# Reading the interface between a minibinder and 5-hydroxyisourate hydrolase

Let us begin with a tyrosine. It sat in a loop near the C-terminus of our target, bacterial 5-hydroxyisourate hydrolase, offering an aromatic ring for packing and a hydroxyl for hydrogen bonding. The rest of the site spread over neighboring strands and loops, and against it lay two helices of a 63-residue minibinder.

The target: MSAGISVGAGLSTHVLDTARGRPAAGISIQLHAVEEGGQRRLLNTAMTNQDGRTDAPLIERGTLTIGTYELTFHVAAYFEGLAGVSQPPFLDVVALRFTVADTAAHYHVPLLVSPWSYSTYRGS

The starting binder: SVEEEIARKTKILMRSLVKDDPDHEHAARVLKAYMERVNAGYEVDIVLRDGAKEINVNVKRRQ

Backbone model:
């Protein structure tokens, strides 16, 4: 029996493989804080599970701070070998840079991705 | 058929999106736009009922 379900503020993502119509399991993700001058500081790494989600939030509840962040998704390796995909694949790493302005809010940033196109938005 | 395959994929993706995104209609608009872009020549209609517990997807070839 697991402890209670995590809800509320933080940062989460969800990766969907729109070419195959299913969650994208096994995508490597990195989260950076973007510092003054554009320097990036690594905060977390994760791998998507069978639901296309991370097993833990990318930023723990109560530790979200105002600032600029960047999610990077290693999509090339995920699509390697899929029929019709070039070598090397067109999309290598998808980078999503965004700003947290409300530390009490939850930021859910899904990625819809196929070998040749992607889309993101802020959920919730 | 191509329409049936697009509809199948879209329904699965929509079901997955609604689990985390309480603004279901916005998620549906994003997914509709995306699927229509990557499947040029097809219209994708996503209808959500009962708080997105029921998801219906209709796809037809653009004339």
């Amino acid at each position: 029996m697991s402890a209670g379900i995590s809800v509320g503020a933080g940062l989460s993502t969800h990766v969907l493989d729109t070419a195959r119509g299913r969650p994208a399991a096994g995508i490597s993700i990195q989260l950076h804080a973007v510092e003054e001058g554009g320097q990036r500081r690594l905060l977390n790494t994760a791998m998507t599970n069978q639901d296309g989600r991370t097993d833990a939030p990318l930023i723990e509840r109560g530790t979200l701070t105002i600032g600029t962040y960047e999610l990077t998704f290693h999509v090339a390796a995920y699509f390697e070998g899929l029929a019709g995909v070039s070598q090397p694949p067109f999309l290598d790493v998808v980078a999503l840079r965004f700003t947290v302005a409300d530390t009490a809010a939850h930021y859910h940033v899904p990625l819809l991705v196929s070998p040749w196109s992607y889309s993101t938005y802020r959920g919730s | 058929s191509v329409e049936e395959e697009i509809a199948r994929k879209t329904k699965i993706l929509m079901r997955s999106l609604v689990k985390d995104d309480p603004d279901h209609e916005h998620a549906a608009r994003v997914l509709k736009a995306y699927m229509e872009r990557v499947n040029a020549g097809y219209e994708v209609d996503i209808v959500l009922r009962d708080g997105a517990k029921e998801i219906n997807v209709n796809v037809k070839r653009r004339q």

Every structure and outcome here was computed, and none was measured.

That tyrosine, target Y121, met binder D21 from the loop between the helices, along with H26 and V30 from helix 2. Farther along helix 2, binder Y34 lay against target T18, L112 and the strand from S117 to S119. Helix 1 presented binder K9, L13, S16, L17 and D20. Each step below was compared with the parent sequence, meaning the best design up to that point.

## Helix 1 and the surface around target L16 and L112

The binder with L13→Q, our first step, was predicted to underperform the parent sequence by a wide margin. The leucine, on helix 1, had rested on target L16, T18, G21 and R22. Glutamine stayed in that patch but lost R22. The likely cost was a polar amide sitting where a hydrocarbon had been, partly shielded from water with no hydrogen bond in return.

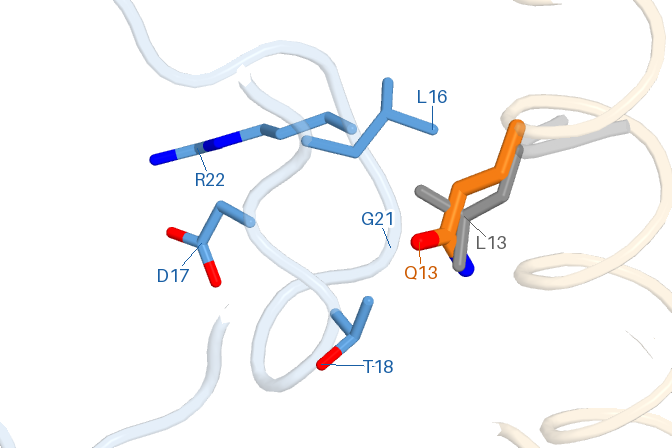
Binder L13→Q, with the old side chain in gray, the new one in orange, and target L16, D17, T18, G21 and R22 in blue. Only one of the repeated predictions is pictured each time, with dashes for its possible hydrogen bonds; only those that persist from model to model count as bonds in the text.

The computed verdict on I12→Q + L17→W was greatly reduced binding. Binder I12 had only grazed target G21 and R22, and glutamine still grazed G21. Binder L17 had lain against target L16 and L112; tryptophan kept those partners and also reached Y121, forming a hydrogen bond. So added contacts did not guarantee a better design. The indole may have been too bulky, although this step could not separate the two helix 1 substitutions.

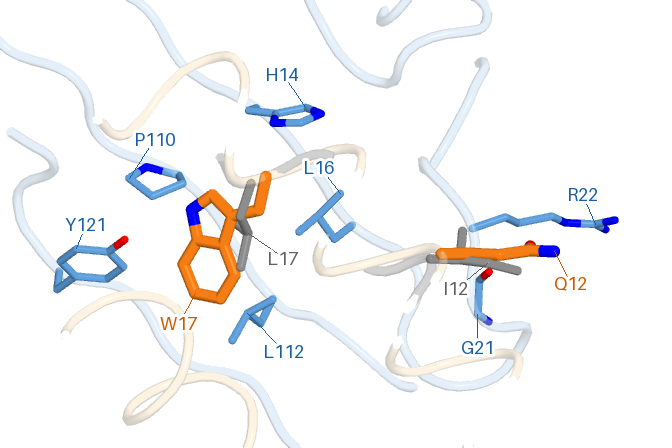
Binder I12→Q + L17→W, shown with target L16, G21, R22, L112 and Y121.

With L17→Y + K19→Y in place, predicted binding was far weaker than for the parent sequence. Binder L17 had covered the target leucines, while K19, also on helix 1, had only brushed target R53. The variant could not be placed reliably on the target, which left no new contacts to interpret.

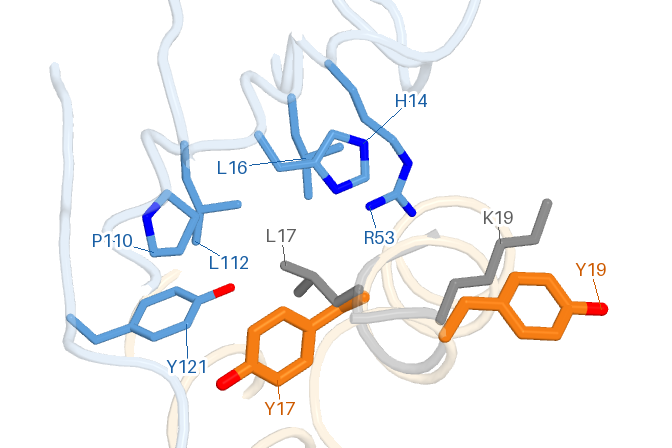
Binder L17→Y + K19→Y, shown with target H14, L16, R53, L112 and Y121.

Modelled binding with L31→V worsened. From helix 2, binder L31 had just reached target L112. The shorter valine made no consistent contact, and binder L13 also lost its hold on target R22. Perhaps the leucine helped seat the helices in a way that valine, branched close to the backbone, could not.

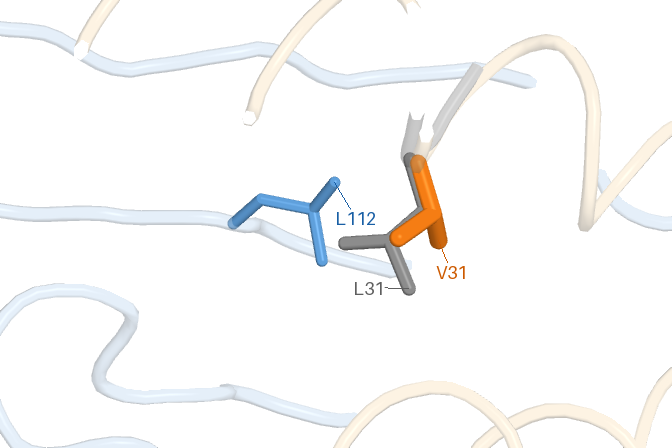
Binder L31→V beside target L112.

Taken alone, L17→Y was predicted to make the binder bind much worse. Tyrosine retained the leucine's contacts with target L16 and L112, added P110 and Y121, and hydrogen-bonded to Y121. This substitution was therefore enough for a large loss without K19→Y. Together with the tryptophan result, it suggested that a large aromatic ring with a polar group fitted poorly here.

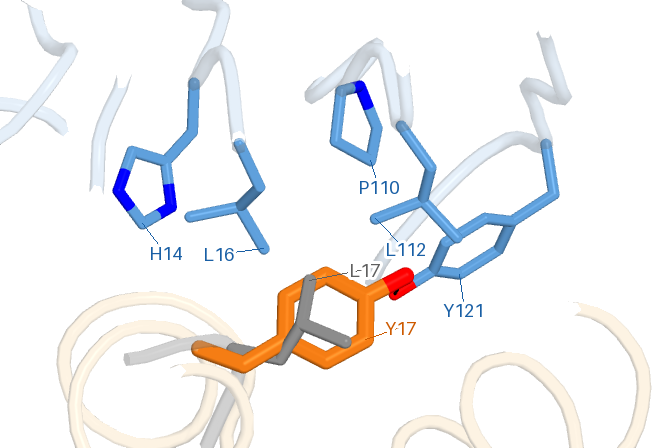
Binder L17→Y among target H14, L16, P110, L112 and Y121.

## The polar flanks and the target's loops

For D20→L, the prediction against this target was strongly unfavorable. Binder D20, at the end of helix 1, had formed a salt bridge with target R53 and leaned on H108. The leucine variant yielded no trustworthy bound structure. Since leucine carries no charge, losing the pairing with arginine was the natural inference.

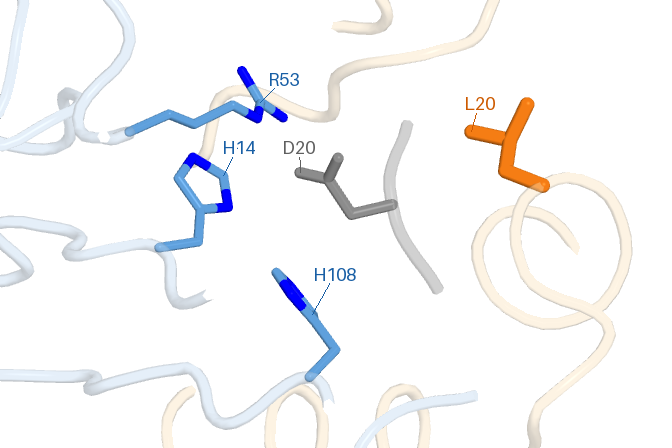
Binder D20→L, laid onto the parent sequence's pose, with target H14, R53 and H108.

The binder with K9→D + Y34→F fell short of the parent sequence in predicted binding. On helix 1, binder K9 had hydrogen-bonded to the backbone of target A19 and lain along R20 and G21; the short aspartate kept only G21. Phenylalanine preserved the packing of binder Y34 but gave up its hydrogen bonds to target T18, S114 and the S117 backbone. Either loss of polar contact could have been responsible.

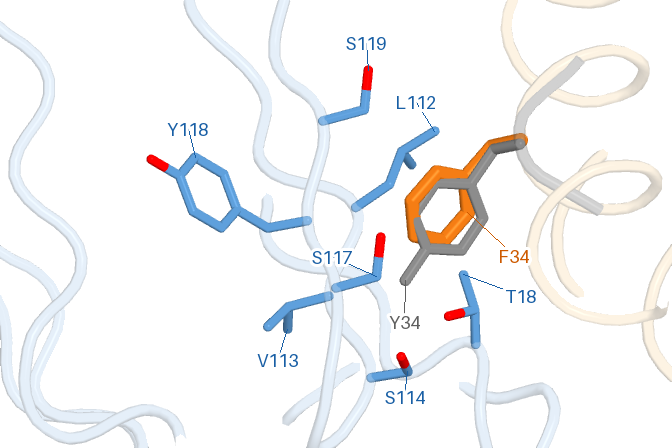
Binder Y34→F, with target T18, L112, S114, S117, Y118 and S119.

The verdict on H26→L was essentially unchanged binding in the model, so the parent sequence stayed. Histidine and leucine each rested against target Y121 from helix 2, and elsewhere binder Y34 picked up a hydrogen bond to target S117. Apparently position 26 could serve the tyrosine without an imidazole ring.

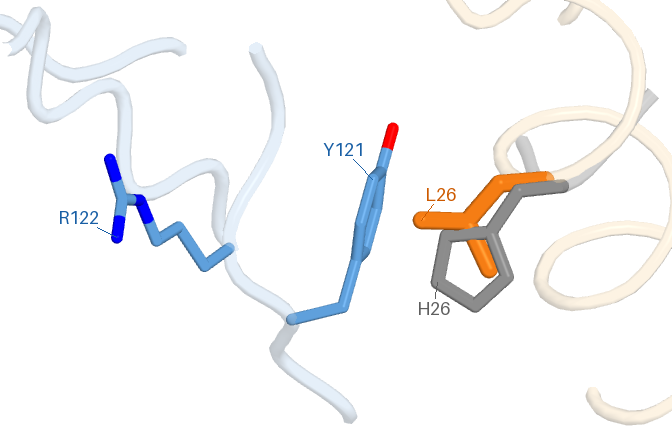
Binder H26→L next to target Y121 and R122.

With K9→Q + A27→G in place, binding was computed to be much weaker than for the parent sequence. Glutamine reproduced the lysine's contacts with target A19, R20 and G21. Binder A27 had only skimmed target Y121, and glycine made no lasting contact. Such small changes did not explain the loss. Glycine's flexibility may have destabilized helix 2, but that substitution was not isolated.

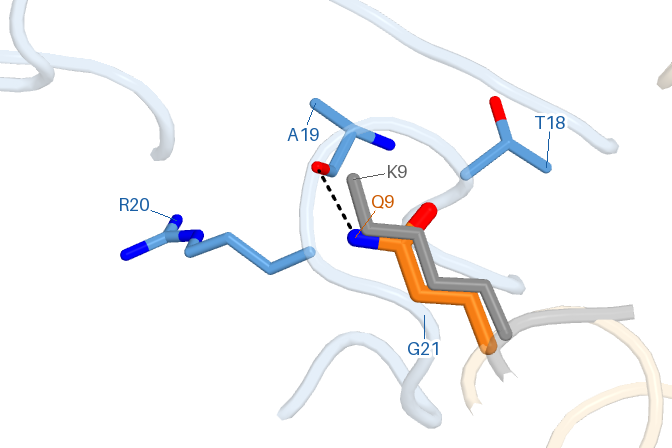
Binder K9→Q against target T18, A19, R20 and G21.

## The nonpolar faces of the helices

Predicted binding with L13→K worsened sharply. Where the leucine had nestled among target L16, T18, G21 and R22, the lysine variant gave no dependable arrangement. A positive charge was presumably unwelcome on a largely nonpolar patch beside an arginine. As with glutamine, a polar tip seemed a poor replacement for leucine.

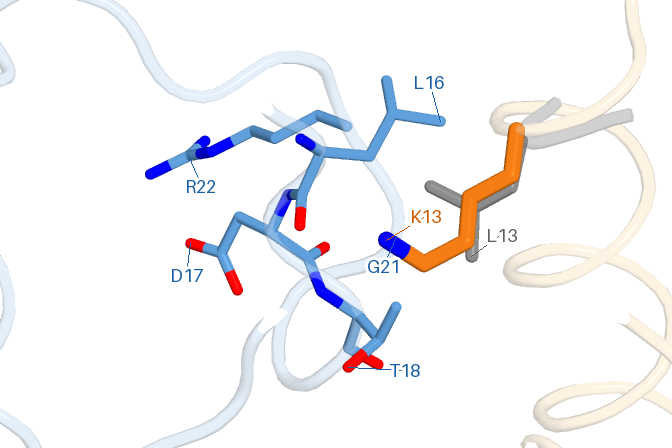
Binder L13→K, laid onto the parent sequence's pose, with target L16, D17, T18, G21 and R22.

The substitution V30→M made the binder bind better in the prediction, and this variant became the parent sequence. Valine and methionine each touched target Y121 from helix 2, and binder D21 now also settled against target S124. Position 30 had gained no new partner, so the explanation was tentative: the longer, flexible methionine may have fitted the ring more closely, and it generally suits a helix better than valine.

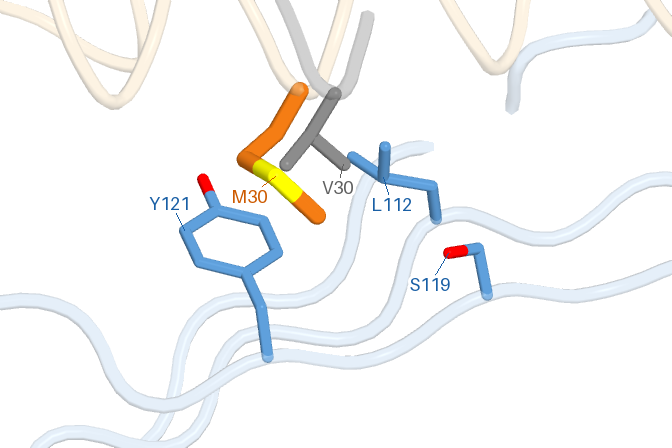
Binder V30→M, with target L112, S119 and Y121.

On this M30 background, L31→F was computed to be strongly unfavorable. Phenylalanine pressed on target L112, which the leucine had barely reached, while binder D21 lost its packing against target S124. The ring may have wedged the binder out of position. With valine also faring worse, position 31 appeared sensitive to size and shape in either direction.

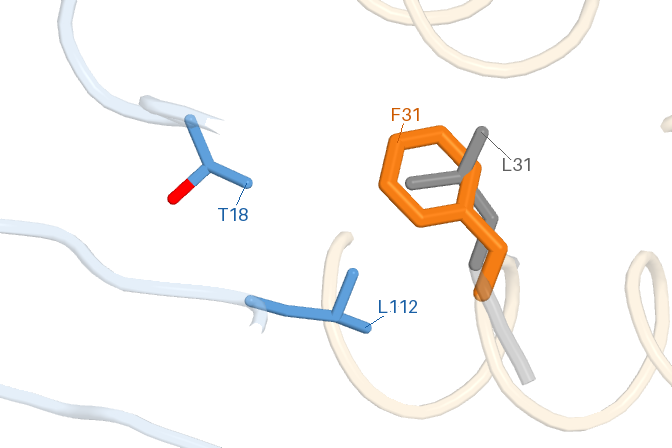
Binder L31→F near target T18 and L112.

## Around target T18 and across to R53

The binder with K9→Q + Y34→H roughly matched the parent sequence in predicted binding and was not carried forward. Glutamine again kept the hydrogen bond to the target A19 backbone. Histidine retained the bond to target T18 and much of the tyrosine's packing, and it bonded to S119 in place of S114 and S117. Binder R37 also gained a hydrogen bond to target S119. One polar network had plausibly replaced another. The result also pointed toward A27→G as the trouble in the earlier pair containing K9→Q.

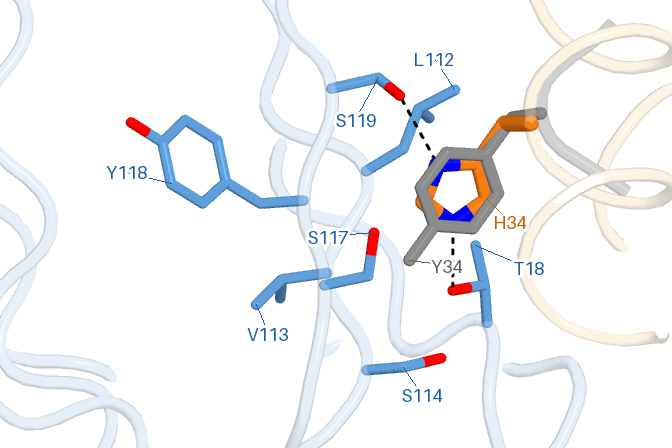
Binder Y34→H, with target T18, L112, S114, S117, Y118 and S119.

The predicted verdict on M35→L was little change in binding, and methionine stayed. From helix 2, binder M35 had rested on target T18, which leucine only just reached. That contact apparently contributed little.

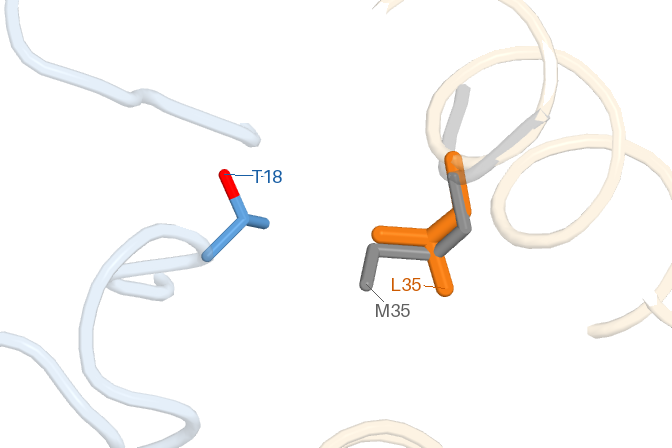
Binder M35→L beside target T18.

With L13→T + S16→T in place, modelled binding was far weaker than for the parent sequence. At binder position 13, threonine kept target L16 but no longer reached T18, G21 or R22. Binder S16 had hydrogen-bonded to target H14 and, through its backbone, to R53; threonine there merely lay against target H14 and L16. Binder K9 also lost its packing on target R20, as did binder D21 on target S124. The shrunken footprint at position 13 fitted the earlier losses there, though the missing hydrogen bonds could have mattered too.

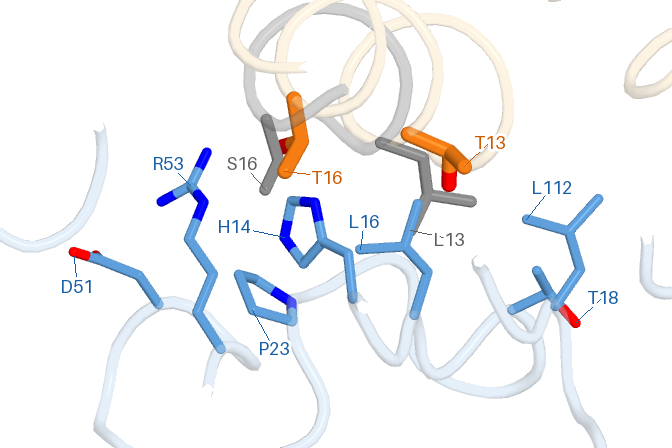
Binder L13→T + S16→T, shown with target H14, L16, T18, P23 and R53.

Predicted binding with S16→E + Y34→Q improved, and both substitutions were kept. Glutamate traded the serine's hydrogen bonds for a salt bridge with target R53 and packing on target L16 and P23. Glutamine lost the tyrosine's bonds to target S114, but hydrogen-bonded to T18, S117 and S119 while staying against L112 and Y118.

The neighbors adjusted as well. Binder R37 moved its hydrogen bond from target S117 to S119, and binder V38 met target T18. Binder D20 kept its salt bridge to target R53 but lost its packing there, and binder D21 lost its packing on target S124. The added charge pairing, the flexible amide among the target's hydroxyls, or both could have supplied the gain; neither substitution was tested alone.

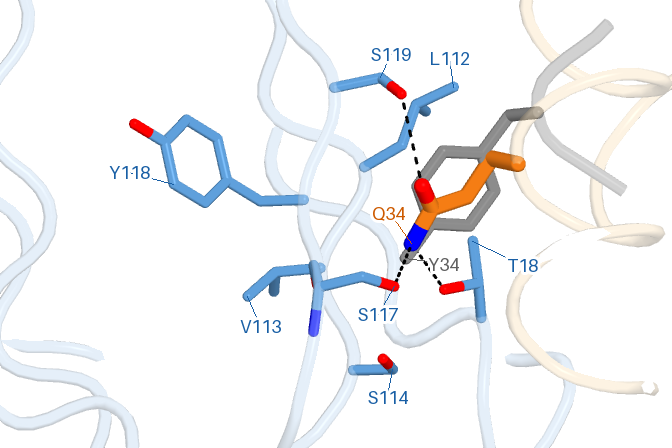
Binder Y34→Q, with target T18, L112, S114, S117, Y118 and S119.

## The interface as a whole

The best design of the series carried S16→E + V30→M + Y34→Q. It was predicted to bind far better than the starting binder, and its interface was modelled with confidence.

Its sequence: SVEEEIARKTKILMRELVKDDPDHEHAARMLKAQMERVNAGYEVDIVLRDGAKEINVNVKRRQ

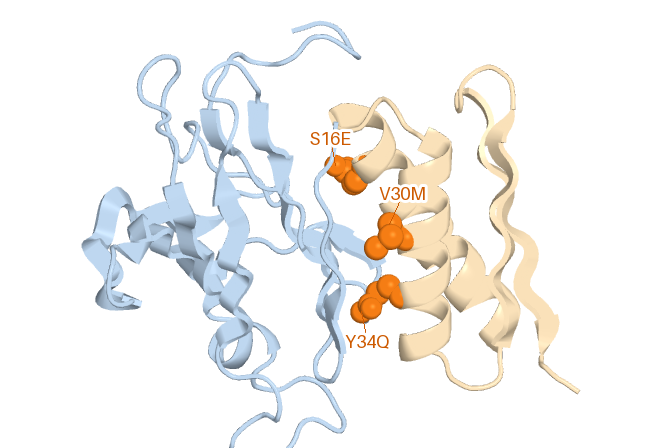
The final complex, with the target in pale blue, the binder in pale orange, and the side chains from S16→E + V30→M + Y34→Q as orange spheres.

So what did this target want? On helix 1, the predictions favored leucines at binder positions 13 and 17, over target L16. Beside them, they favored negative charge facing target R53: aspartate at binder position 20 and, as part of a paired change, glutamate at 16. At binder position 9, a long hydrogen-bond donor, lysine or glutamine, reached the target A19 backbone.

On helix 2, they favored methionine over valine at position 30, against target Y121, and leucine at 31. Position 34 appeared to suit a side chain able to hydrogen-bond with target T18 and the nearby serines, with no need for a ring. Positions 26 and 35 each tolerated leucine.

The predictions argued against polar or charged residues at binder position 13, large aromatics at 17, valine or phenylalanine at 31, and replacing the acid at 20 with leucine. Less certainly, because each came in a pair, they also argued against aspartate at 9, glycine at 27 and phenylalanine at 34.